Student: The target is an SCP2 domain-containing protein from Eubacteriales, possibly a single domain of it: MTYQEIFEKAKNIFMKSDVSGIQEKLAFQFDIVGEGEGIFYAEVKDGVLSVEPYEYYDRDAVFTCTAEVLFKIAEGKLDPVMAFTLGKLKVDGSIEKALKIKDMIRNAEE

The starting design is a minibinder of 78 residues: GSEEELLAEALKQFIRNIAKKMPGRAPELLKVEDMDAEELVKFVKRLLKDPEVREELSEERMENLEQLFEALEEKVNQ

How does it sit on the target?

Tutor: All structures and binding outcomes here are computed predictions, with nothing measured in an experiment. The binder lays its helices 1 and 5 against the target. From helix 1, E3 and L7 rest against target E96, and L7 also reaches target L99. Binder Q13 hydrogen bonds to target D79 and touches V81. Binder F14 covers target F84 and T85, with binder N17 also on T85.

From helix 5, the binder hydrogen bonds to the target's backbone: R61 to T85, N64 to F84 and L89, and Q67 to V91. Binder L68, A71 and K75 lie against target F84, I95 and E96, respectively.

Student: What comes of the first step, D to E at position 34 of the binder?

Tutor: Predicted affinity is about the same. This helix 2 position has no lasting contact with the target in either form, and the replacement only lengthens an acidic side chain. The starting design remains the baseline, the best design so far, on which each step builds.

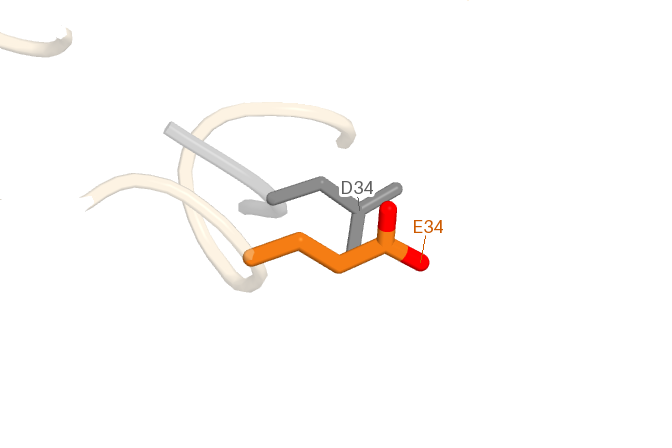
D to E at position 34, with the old side chain gray and the new one orange; target residues, blue in these close-ups, are too distant to appear here. Throughout, dashed lines are the polar contacts of just the one model drawn; the description keeps to bonds found in a majority of the models.

Student: And Q to V at position 13?

Tutor: That is expected to reduce affinity, so it is dropped. Valine still touches target V81, but its short, nonpolar side chain cannot make glutamine's hydrogen bond to D79. That loss may contribute, as may valine's modest fit to a helix, but this comparison does not show that the bond is essential.

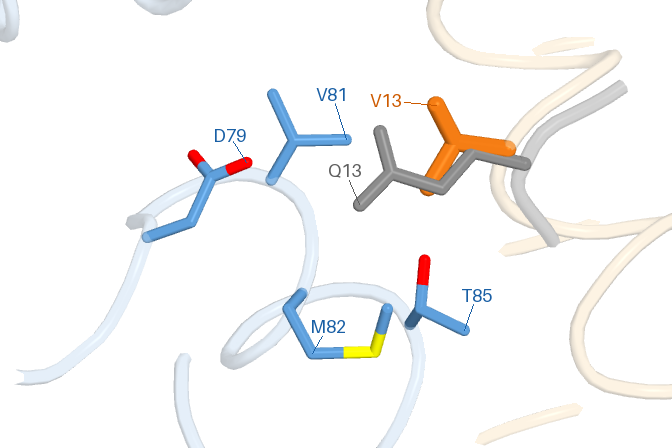
Q to V at position 13, with target D79, V81, M82 and T85.

Student: What about E to Q at position 60?

Tutor: It comes out ahead in the prediction and becomes the baseline. The glutamate, on helix 5, only grazes target G87, whereas glutamine settles against both G87 and K90. Binder Q67 also gains contact with target F84. A neutral amide is generally easier to shield from water than a charged carboxylate, which may let it lie closer to the target's loop.

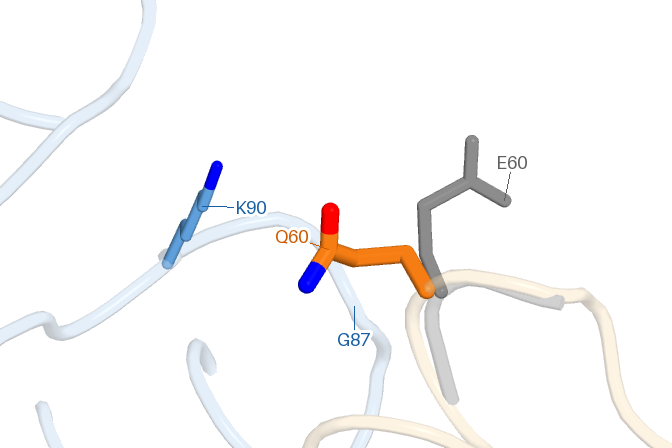
E to Q at position 60, with target G87 and K90.

Student: How does N to W at position 64 fare?

Tutor: Predicted affinity decreases sharply, and N64 stays. The asparagine lies against target F84 and hydrogen bonds to the backbone of F84 and L89. With tryptophan, the binder has no reliable placement, so its new contacts are unknown. The large ring probably cannot reproduce the bonds of a small amide in that space.

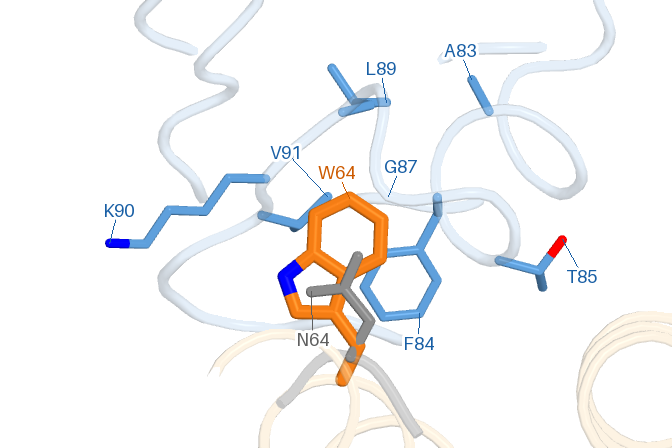
N to W at position 64, with target A83, F84, T85, G87, L89, K90 and V91.

Student: And N to I at position 64?

Tutor: This is also expected to be a much weaker binder, and it is discarded. Again the prediction cannot place it with confidence. Isoleucine is far closer to asparagine in size, so bulk alone is an unlikely explanation. Both replacements remove the amide, which suggests that its hydrogen bonds to the target backbone are what matter.

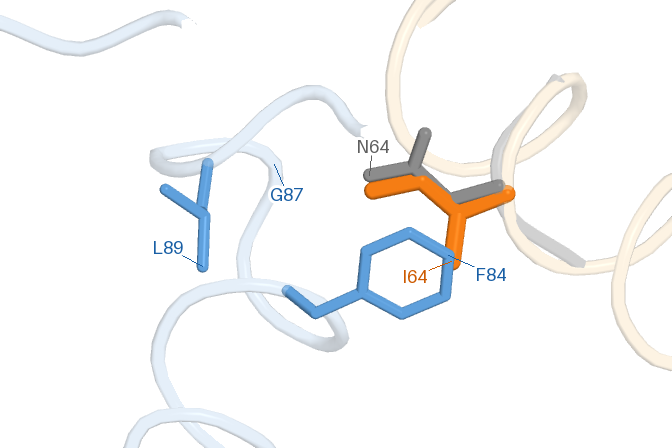
N to I at position 64, overlaid on the earlier design's pose, with target F84, G87 and L89.

Student: What happens with F to Q at position 14?

Tutor: It comes out far behind in the prediction, so F14 is kept. In the baseline, this helix 1 ring rests on target T85; with glutamine, how the binder sits becomes uncertain. A flexible polar side chain is presumably a poor substitute for a broad nonpolar face against this target helix.

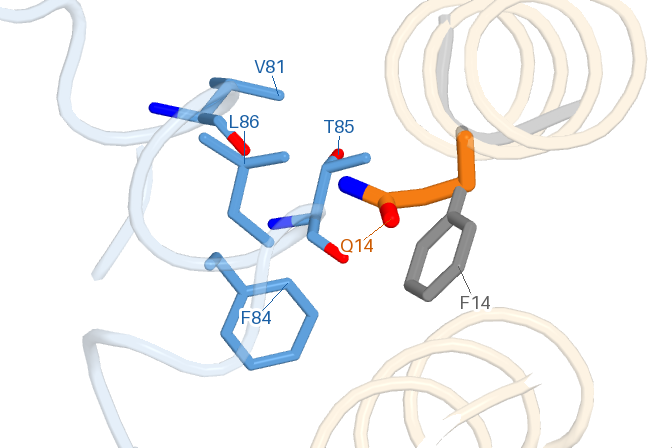
F to Q at position 14, overlaid on the earlier design's pose, with target V81, F84, T85 and L86.

Student: What does Q to D at position 67 do?

Tutor: Predicted affinity decreases, and the baseline holds. Glutamine touches target F84 and hydrogen bonds to the backbone of V91, in a strand. Aspartate merely brushes V91 and I95, plausibly because it is shorter and cannot donate a hydrogen bond. Elsewhere, binder L7 gains target I95, binder F14 gains target F84, and binder K75 forms a salt bridge with target E96, but these apparently do not compensate.

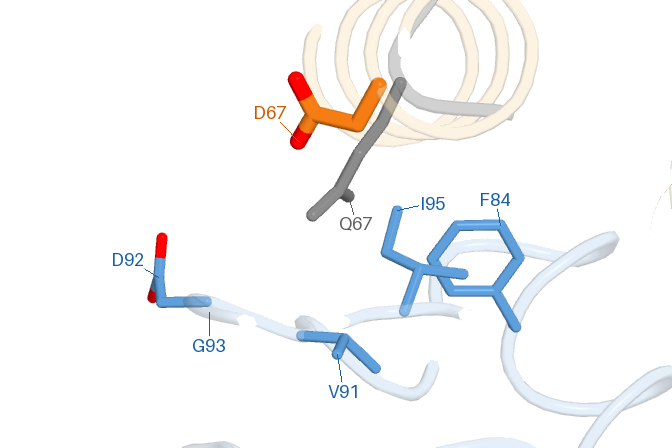
Q to D at position 67, with target F84, V91, D92, G93 and I95.

Student: How about A to Y at position 10?

Tutor: The prediction puts it level with the baseline, which keeps A10. Alanine scarcely reaches target V81 and L99 from helix 1, while tyrosine lies against both. However, binder Q13 loses its hydrogen bond to target D79 and its contact with V81. The ring may simply trade one set of interactions for another.

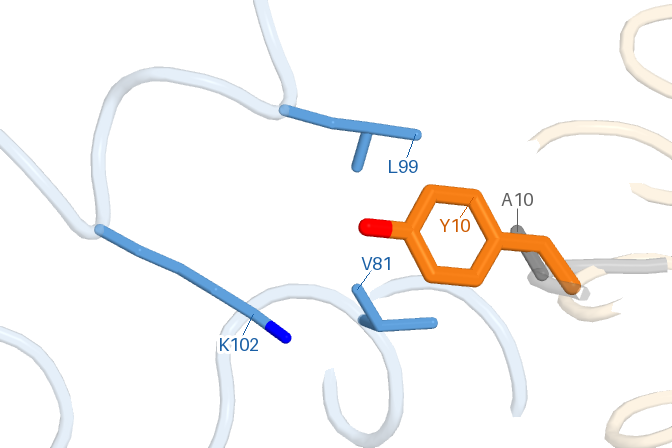
A to Y at position 10, with target V81, L99 and K102.

Student: The next step combines G to Q at position 1, Q to T at position 13 and R to Q at position 61. What is the result?

Tutor: Together they are expected to enhance affinity, and all three enter the baseline. Position 1 makes no stable target contact either way. At position 13, threonine keeps target V81 but gives up the D79 hydrogen bond and a contact that glutamine has with M82. Binder Q61 does what arginine does, bonding to the backbone of target T85 and leaning on L86.

Elsewhere, binder E3 gains a salt bridge with target K100, binder L6 also meets K100, and binder A10 meets target L99, while binder Q67 leaves target F84. Helix 1 may be seated more snugly, though no single replacement can take the credit. Evidently a design can advance without the D79 bond, so its loss is at most a partial explanation for the valine result.

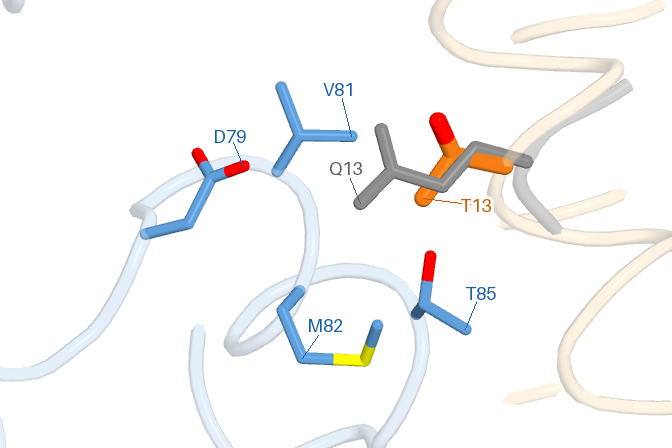
Q to T at position 13, with target D79, V81, M82 and T85.

Student: What about E to R at position 74, V to A at position 76 and N to H at position 77?

Tutor: Predicted affinity hardly moves, and none is carried forward. All lie on helix 5, where positions 76 and 77 have no settled target contact before or after. Binder E74 sits near the like charge of target E96, and arginine turns that into a salt bridge. This looks favorable, but exposed charge pairs often contribute little because water competes for them, which may apply here.

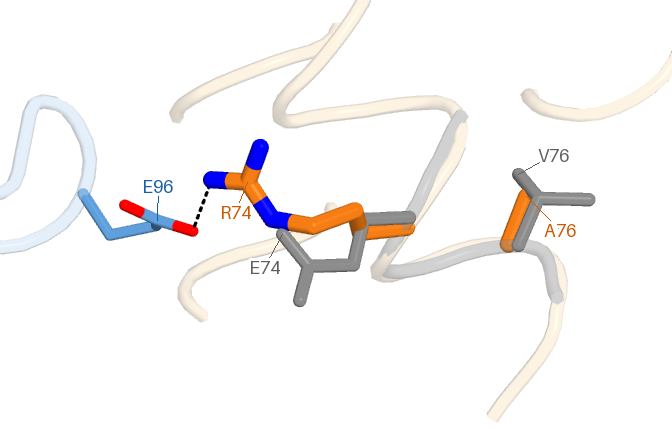
E to R at position 74 and V to A at position 76, with target E96.

Student: And N to V at position 17?

Tutor: It comes out about even in the prediction, so N17 remains. On helix 1, asparagine touches target T85, while valine touches M82 instead. Exchanging one small contact for another along the same target helix seems to make little difference.

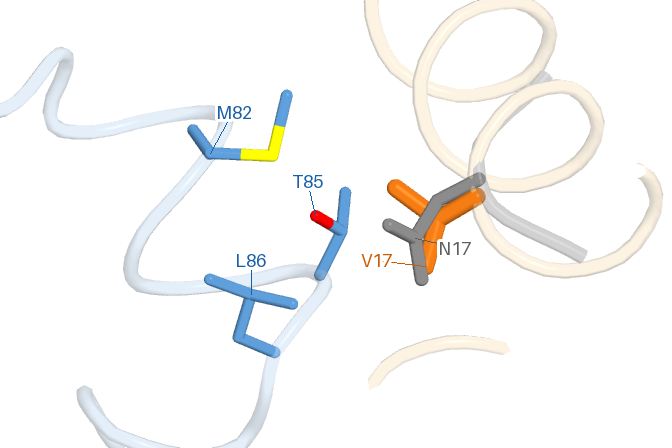
N to V at position 17, with target M82, T85 and L86.

Student: What follows from E to K at position 63?

Tutor: No real change in affinity is expected, and the baseline stands. Although this position is next to binder N64, neither side chain engages the target consistently, which probably explains why reversing the charge is tolerated.

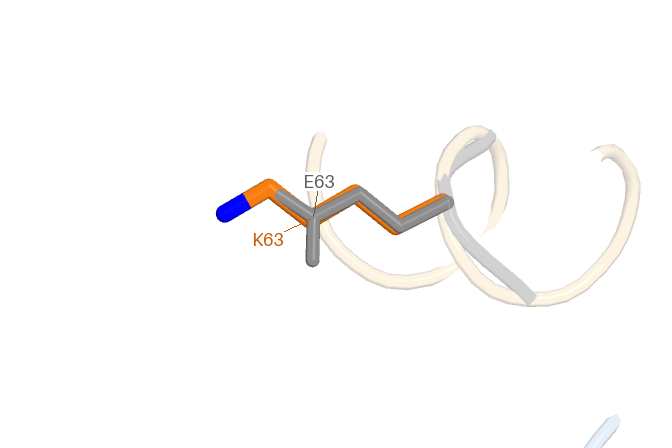
E to K at position 63, with no target residue near enough to show.

Student: How does G to K at position 24 turn out?

Tutor: It is expected to bind about as well as the baseline and is not adopted. Lysine adds a long, charged side chain to helix 2, but like glycine it finds no regular partner on the target.

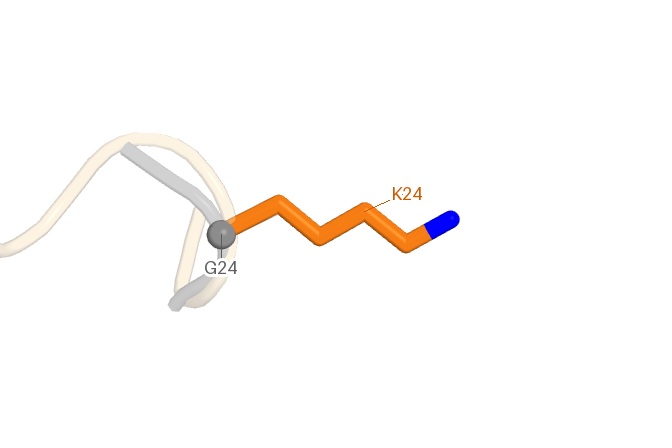
G to K at position 24, with no target residue within drawing range.

Student: And M to I at position 22?

Tutor: The prediction is essentially unchanged, so M22 stays. One nonpolar side chain replaces another in a binder loop, and neither maintains contact with the target.

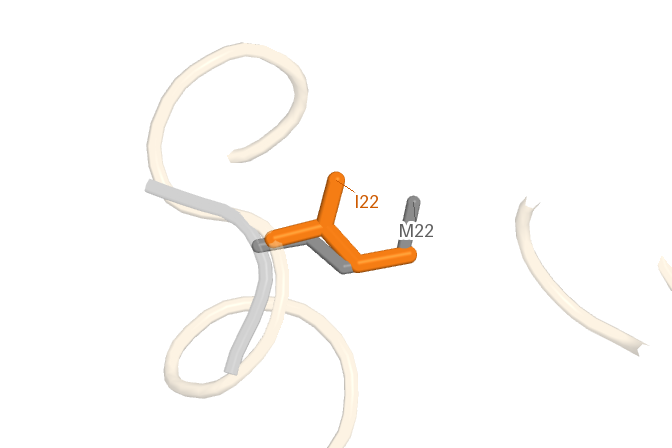
M to I at position 22, with the target too distant to be drawn.

Student: What if N to V at position 17, E to K at position 38 and E to R at position 74 come together?

Tutor: Predicted affinity stays roughly where it is, as does the baseline. Binder V17 again trades target T85 for M82, and binder R74 again forms a salt bridge with target E96. Position 38, on helix 3, holds no target contact in either form. The salt bridge has now appeared in two combinations without a clear benefit, though never as a lone replacement.

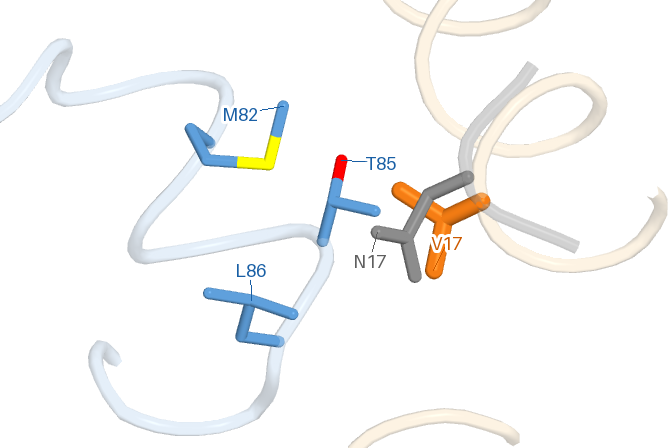
N to V at position 17, shown with target M82, T85 and L86.

Student: What about F to Y at position 69?

Tutor: It comes out neither ahead nor behind in the prediction and is not kept. Unlike its helix 5 neighbor L68, this position has no persistent target contact, and the added hydroxyl creates none.

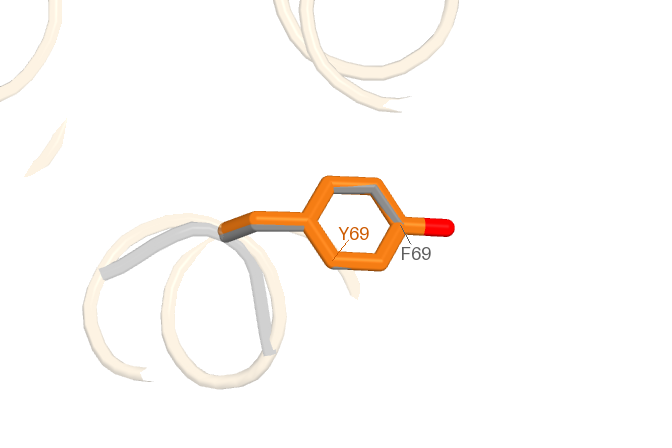
F to Y at position 69, with no target residue close enough to appear.

Student: Which design is best overall?

Tutor: The one carrying G to Q at position 1, Q to T at position 13, E to Q at position 60 and R to Q at position 61. It is expected to be a stronger binder than the start, and its interface is predicted with confidence. Its sequence is: QSEEELLAEALKTFIRNIAKKMPGRAPELLKVEDMDAEELVKFVKRLLKDPEVREELSEQQMENLEQLFEALEEKVNQ

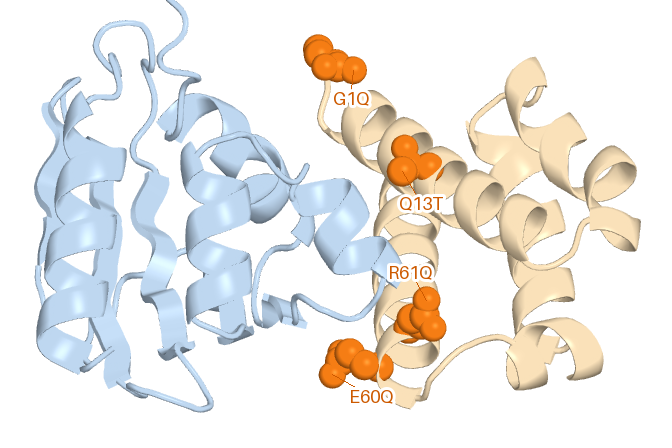
The whole final complex, with the target pale blue, the binder pale orange and the side chains that differ from the start as orange spheres.

Student: So what does this target want from a binder?

Tutor: The predictions favor neutral amides along binder helix 5. Q60 lies against target G87 and K90, while Q61, N64 and Q67 hydrogen bond to the target backbone between F84 and V91, though arginine makes the same bond at position 61. They also favor the aromatic F14 against target T85. Around these, the best design sets binder L68 on target F84, L7 and A10 on target L99, T13 on target V81, and E3 and L6 on target K100, although their separate contributions are unknown.

Above all, the predictions argue against bulky or nonpolar replacements for binder N64 and against glutamine in place of F14, followed by aspartate at position 67 and valine at position 13. A larger ring at position 10, a salt bridge from position 74 and changes away from the interface bring no clear predicted gain.